The target is an SRPBCC family protein from the Haloarculaceae. Its binding site combines a largely hydrophobic pocket, lined by strands and loops, with a neighboring helical surface rich in nonpolar side chains and arginines.

Target sequence: MPRIQRETRIDAPRERVFDLARHVEAHVATMPDEEAVAGTGLLGPGDRVTFRAPQFGVPFELAAEVVGFDRPRRFRDVQRSGVFGSLSHEHTFEEVEGGTLMRDDVRFSMPFGPLGRLGAPVARWRLRRLVDYHAKALKRLAEGENWRRYLDD

Starting minibinder, 92 residues: MFPPFLFANDDDKDDDDLSDDEIENKKLDDKLAMRFLALFFLLGQYPEYADIILSRLADVIAEARRERADRELIRDMAKRYRKFVKYVEENQ

Co-folded model of the target and the binder:
């Protein structure tokens, strides 16, 4: 089963990083040309979100559900509908000196049996770059001033 | 973080981390990978159109070579393409 594991050091409090990572509108802000067509705000246990991203004129959709939740240490979401055979994303957040160590652990399978397995390396390559991109964008959001748009009471 | 959307654009301009050339190279590589993967999913979903889809996969690889995309990406796409062709031939 293809797997992606990444670590990102974020100079922000763990609770801020955790809540930004599960905030629908914050996610959309970090991923241009995505929109949430279902789900909003701070997602918690059992909550679902559906993202849509048009590519080459095709409106691709991914539906995800939060299936593991232990604030502010970890949460896990899984694909319920989308292009993968299966997709699971574990997020963990450790307090470290000066901030948070965020870990992304993504596991997925391809559809279409043996044919799908042949395409997995390219899919893994692309997905790893997206995980890195999103982690970097989340880092900038958490460390700057704009996180207040999503979490400030 | 929710699962990143495989076909999402990642047009991130980070003035501190990347040069303009590095940004353009990432955009090329990501565009070509997205095209390759889209055609791969169509091949799986619509195997009755395999000949056309394989021809377009070959076009993506040819574009990647002409535009000098990442060498490892080109190698992987070409290797996968050859295996897709063999798979289709064996299942005709």
């Amino acid at each position: 089963m293809p797997r992606i594991q990444r670590e990102t050091r974020i100079d922000a409090p763990r609770e801020r990083v955790f809540d930004l990572a599960r905030h629908v509108e914050a996610h959309v802000a970090t991923m241009p040309d995505e929109e949430a067509v279902a789900g909003t705000g701070l997602l918690g246990p059992g909550d679902r979100v559906t993202f849509r991203a048009p590519q080459f004129g095709v409106p691709f959709e991914l539906a995800a559900e939060v299936v593991g939740f232990d604030r502010p240490r970890r949460f896990r979401d899984v694909q319920r509908s989308g292009v993968f055979g299966s997709l699971s994303h574990e997020h963990t957040f450790e307090e470290v000196e000066g901030g948070t160590l965020m870990r992304d652990d993504v596991r997925f399978s391809m559809p279409f049996g043996p044919l799908g397995r042949l395409g997995a390396p390219v899919a893994r390559w692309r997905l790893r770059r997206l995980v890195d991109y999103h982690a970097k964008a989340l880092k900038r959001l958490a460390e700057g001033e704009n996180w207040r748009r999503y979490l400030d009471d | 973080m929710f699962p990143p959307f495989l076909f999402a654009n990642d047009d991130d301009k980070d003035d501190d981390d990347l040069s303009d050339d590095e940004i353009e190279n990432k955009k090329l590589d990501d565009k070509l990978a997205m095209r390759f993967l889209a055609l791969f999913f169509l091949l799986g979903q619509y195997p009755e159109y395999a000949d056309i889809i394989l021809s377009r996969l070959a076009d993506v690889i040819a574009e990647a070579r002409r535009e000098r995309a990442d060498r490892e990406l080109i190698r992987d796409m070409a290797k996968r393409y050859r295996k897709f062709v063999k798979y289709v031939e064996e299942n005709q």

The binder's N-terminal loop reaches into the pocket, while its first and third helices lie against the target from about Met110 to Arg129. None of these binders has been made or assayed, so all structures and binding effects are predictions. Each design is compared with the parent sequence, the best one up to that point, and substitutions always refer to the binder.

## Design 1: F41V

Binder Phe41, in helix 1, rests against target Val83, Met110, Pro111 and Phe112. What does F41V do?

Predicted binding is sharply reduced, and Phe41 stays. The calculation cannot place this binder reliably. Valine is probably too short to fill the hydrophobic space that the ring occupies.

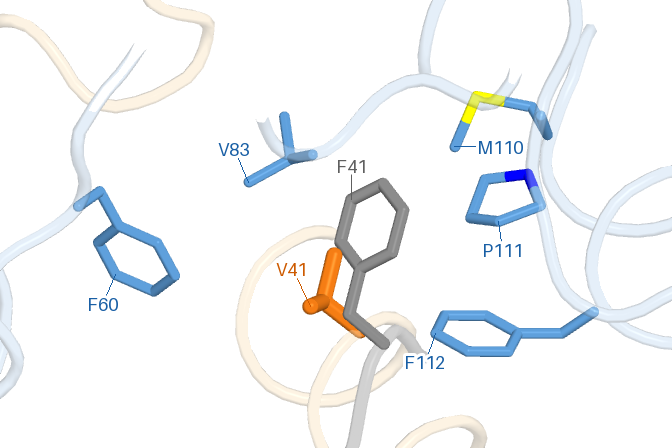
F41V beside target Val83, Met110, Pro111 and Phe112, with the old side chain gray, the new one orange and target residues blue. Here and below, any dashes link polar atoms that lie close in one sampled model; the discussion ignores those that don't recur across predictions.

## Design 2: Q45V

Binder Gln45, in helix 1, only grazes target Phe112. How does Q45V compare?

It scores below the parent sequence and is dropped. Valine does pack against Phe112, so the contacts do not explain the loss, though its low helix propensity might.

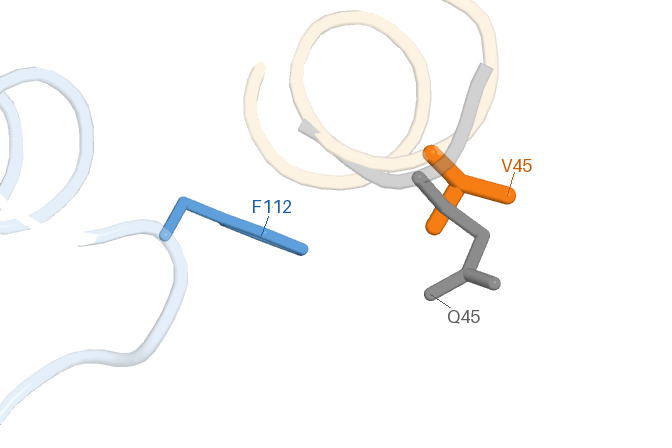
Q45V beside target Phe112.

## Design 3: D29S

In helix 1, binder Asp29 lies against target Trp125. What follows from D29S?

Predicted binding is improved, and D29S is carried forward. Serine keeps the tryptophan contact, and binder Phe7 gains one with target Phe56. A small neutral group may suit the indole ring better than a carboxylate does.

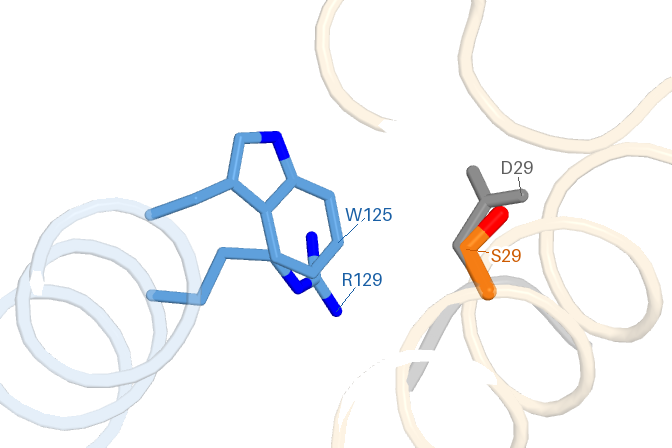
D29S with target Trp125 and Arg129.

## Design 4: F41M + A69P

Binder Phe41 sits among target Val83, Met110, Pro111 and Phe112, while binder Ala69, in a loop, makes no lasting contact. How does F41M + A69P fare?

It comes out far behind in the prediction, with no dependable binding geometry, and is discarded. Design 1 points to the lost ring as a cause, but the proline could also contribute.

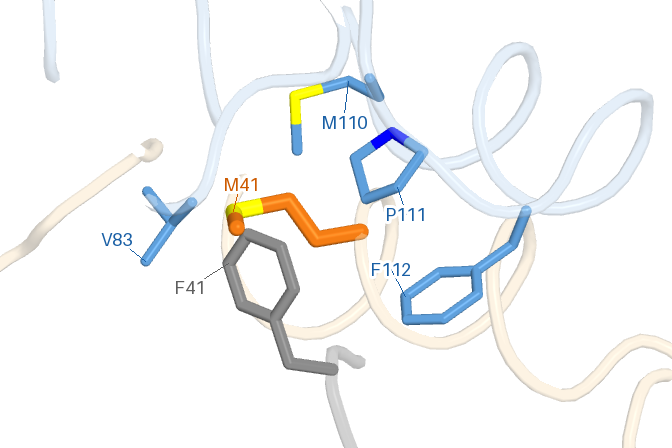
F41M laid onto the earlier design's pose, with target Val83, Met110, Pro111 and Phe112.

## Design 5: R80S + K83G

In binder helix 3, Arg80 touches target Pro121 and Lys83 touches target Leu118. What is the effect of R80S + K83G?

The calculation favors the pair, and both join the parent sequence. Ser80 hydrogen-bonds to the backbone of Leu118, which Gly83 hardly reaches. The new bond may help, as may less positive charge near an arginine-rich helix, but neither substitution can be credited alone.

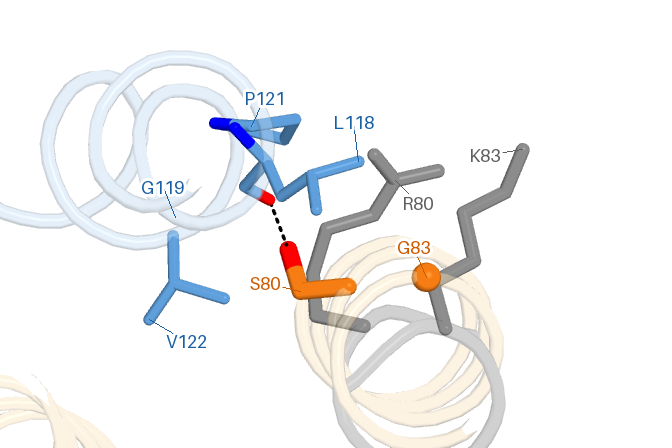
R80S + K83G with target Leu118, Gly119, Pro121 and Val122.

## Design 6: P3M + F40N

Binder loop residue Pro3 skims target Leu62, Leu87, His89 and Leu127. Binder Phe40, in helix 1, covers target Met110, Phe112, Leu115, Gly116 and Gly119. Where does P3M + F40N rank?

Predicted binding is essentially unchanged, and neither is kept. Met3 packs along the target's strands and forms a backbone hydrogen bond with Asp77. Asn40 trades the ring's packing for a hydrogen bond to the Leu115 backbone. The two effects may both be small, or may cancel.

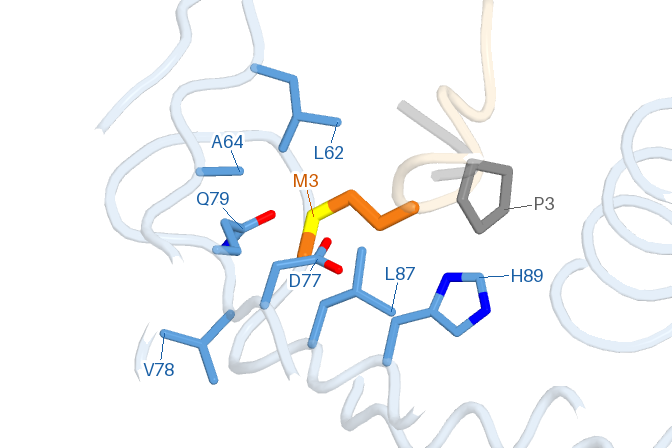
P3M with target Leu62, Ala64, Asp77, Val78, Gln79 and Leu87.

## Design 7: L6F

Binder loop residue Leu6 contacts target Phe84, Arg126 and Leu127. Does L6F make a difference?

The design scores level with the parent sequence, which keeps leucine. Phenylalanine preserves a backbone hydrogen bond to Arg126 and reaches target Val83, Met110 and Ala123, but loses Leu127. Either hydrophobic side chain seems adequate.

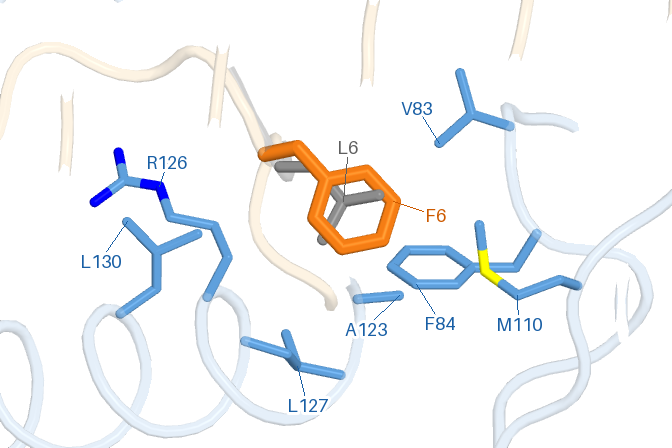
L6F with target Val83, Phe84, Met110, Ala123, Arg126 and Leu127.

## Design 8: F5L

In the same loop, binder Phe5 spreads across target Glu34 and strand residues including Phe51, Ala53, Phe60 and Leu62. What happens with F5L?

The prediction hardly moves, so Phe5 remains. Leucine loses Ala53 and Phe60 but holds the other contacts, which apparently suffice.

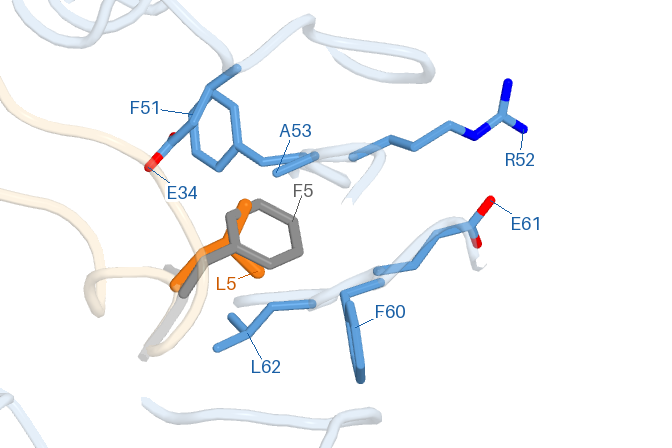
F5L with target Glu34, Phe51, Ala53, Phe60 and Leu62.

## Design 9: D70G

Binder Asp70, in the loop before helix 3, touches and hydrogen-bonds to target Trp125. How does D70G score?

It is neither favored nor disfavored, and is not adopted. Glycine makes no persistent target contact, suggesting that the hydrogen bond adds little overall.

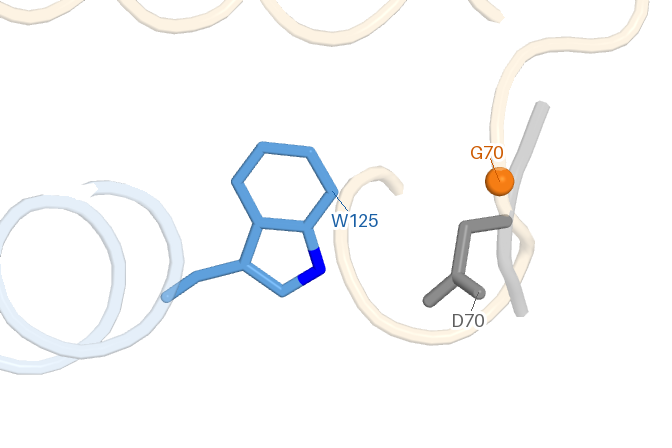
D70G beside target Trp125.

## Design 10: F40L

Binder Phe40 lies over target Met110, Phe112, Leu115, Gly116 and Gly119. What comes of F40L?

Predicted binding stays about the same, and the parent sequence stands. Leucine retains only the Gly119 contact. Together with design 6, this suggests that the ring matters less than its broad footprint implies.

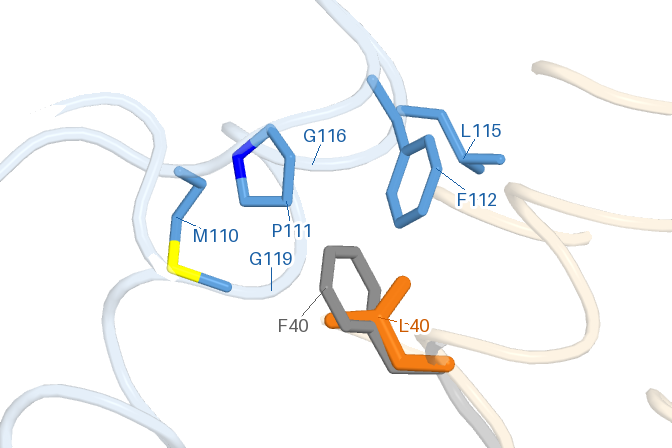
F40L with target Met110, Phe112, Leu115, Gly116 and Gly119.

## Design 11: A33I

Binder Ala33, in helix 1, faces target Trp125. How does the calculation treat A33I?

It comes out even, so alanine stays. Isoleucine touches both Trp125 and target Arg126. There seems to be room for a larger nonpolar group, but no reward for it.

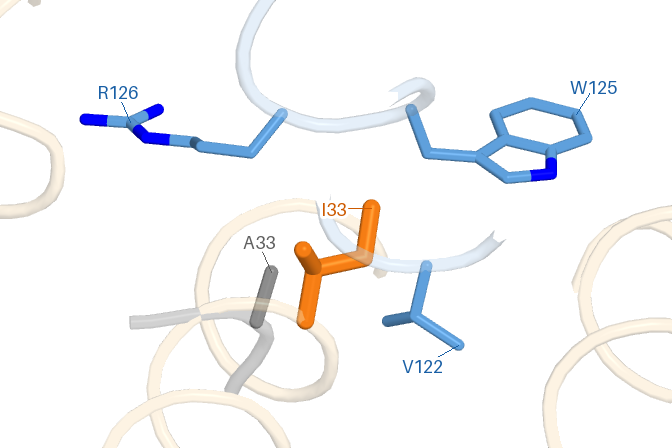
A33I with target Val122, Trp125 and Arg126.

## Design 12: D10L

Binder loop residue Asp10 forms a salt bridge with target Arg126 and leans on target Tyr133. What does D10L bring?

It comes out ahead in the prediction and enters the parent sequence. Leucine gives up the salt bridge and nestles among target Pro32, Arg129, Leu130 and Tyr133. Covering this largely nonpolar patch is probably worth more than the ion pair.

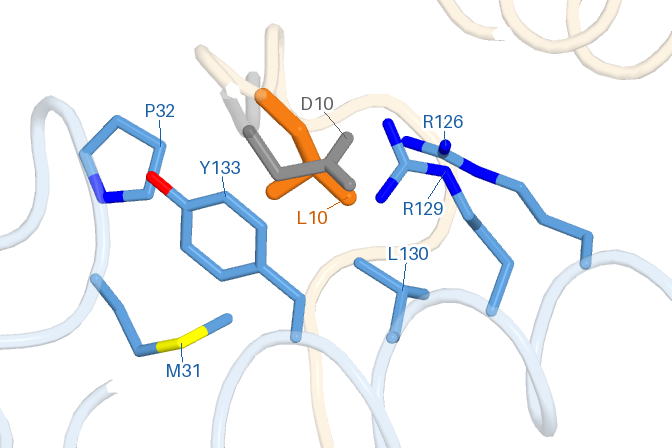
D10L with target Pro32, Arg126, Arg129, Leu130 and Tyr133.

## Design 13: A33E

Binder Ala33 still rests on target Trp125. What is the result of A33E?

The design is strongly disfavored by the calculation and is set aside. Glutamate contacts target Val122 and Trp125 and even forms a salt bridge with target Arg126. Since isoleucine is tolerated here, the cost of partly burying a charge is a likelier cause than size.

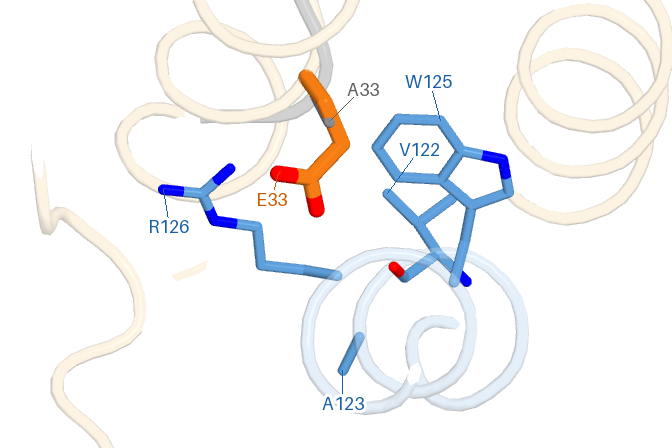
A33E with target Val122, Ala123, Trp125 and Arg126.

## Design 14: P3Q + L73Y

Binder Pro3 now sits against target Leu62, Ala64, Gln79 and Leu87, and binder Leu73, in helix 3, meets target Trp125. How does P3Q + L73Y perform?

Predicted binding is reduced, and neither is retained. Gln3 loses Leu87, Tyr73 adds target Val122, and binder Met1 loses its backbone hydrogen bond to target His91. A disturbed N-terminal loop could be responsible, although the two substitutions cannot be separated.

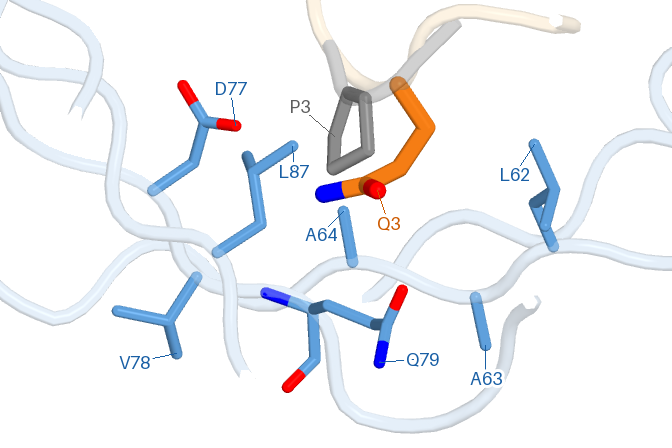
P3Q with target Leu62, Ala64, Gln79 and Leu87.

## Design 15: F5D + K79R

Binder Phe5 contacts target residues including Glu34, Phe51, Phe60 and Leu62, while binder Lys79, in helix 3, just brushes target Pro121. Where does F5D + K79R land?

It roughly ties with the parent sequence and is not carried forward. Asp5 keeps Leu62 and hydrogen-bonds to target Gln55, but sits near the like charge of Glu34. Arg79 settles against Pro121. The new interactions may offset the lost aromatic packing, or position 5 may simply be tolerant.

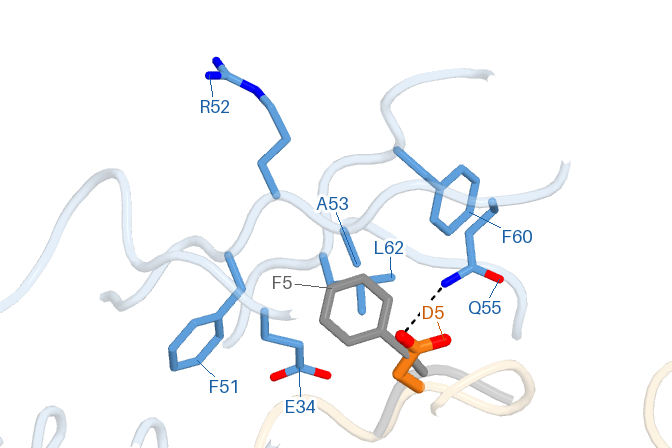
F5D with target Glu34, Phe51, Gln55, Phe60 and Leu62.

## Design 16: K26Y

Binder Lys26, in helix 1, lies alongside target Arg129. What does K26Y change?

Predicted binding is about the same, and lysine stays. Tyrosine keeps Arg129 and adds target Trp125, a contact that may be too exposed to matter much.

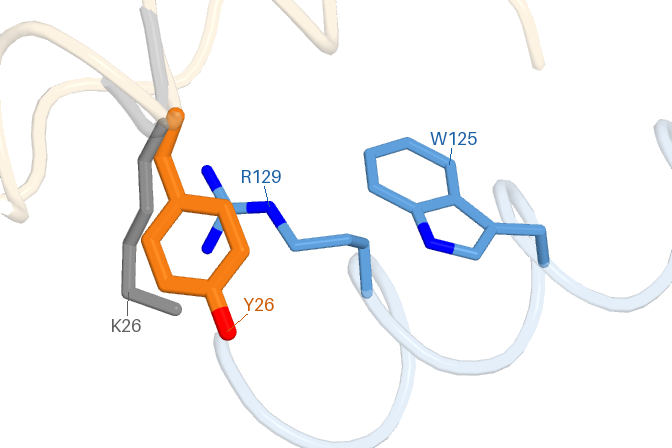
K26Y with target Trp125 and Arg129.

## What the predictions favor

The best sequence overall is design 12, which carries D10L + D29S + R80S + K83G and scores far above the start, with a confidently predicted interface.

Final sequence: MFPPFLFANLDDKDDDDLSDDEIENKKLSDKLAMRFLALFFLLGQYPEYADIILSRLADVIAEARRERADRELIRDMAKSYRGFVKYVEENQ

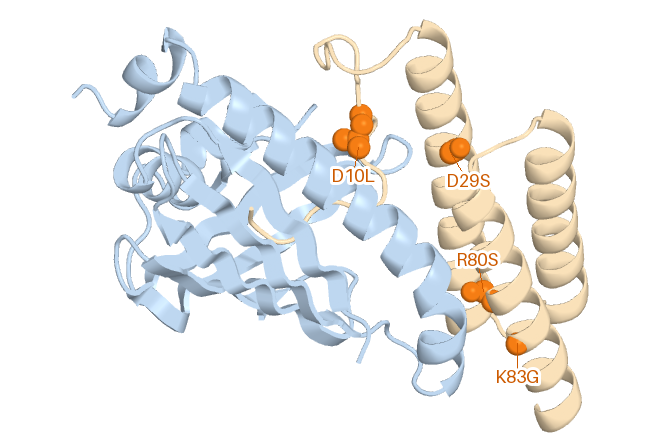
The whole final complex, with the target pale blue, the binder pale orange and the side chains that differ from the start as orange spheres.

In the modelled complex, two parts of the binder carry most of the interface. The hydrophobic stretch from Met1 to Phe7 fills the pocket and makes backbone hydrogen bonds to target Gln55, His89, His91 and Arg126. Helix 1 presents Leu37, Phe40 and Phe41 to the adjoining nonpolar surface, supported by Phe84 and Tyr87 of binder helix 3, while binder Asp30 pairs with target Arg126 and Arg129.

The predictions favor phenylalanine at binder position 41, a hydrophobic leucine at 10, a small neutral serine at 29 and a nonpolar residue at 33. They also prefer serine and glycine, taken together, to the long basic side chains at 80 and 83. Positions 5, 6 and 40 accept either leucine or phenylalanine.

The substitutions to avoid are those that remove the ring at 41, put glutamate at 33 or valine at 45, or combine glutamine at 3 with tyrosine at 73. Extra contacts alone do not ensure better predicted binding, and despite this target's many arginines, nonpolar side chains at 10 and 33 score above acidic ones that form salt bridges.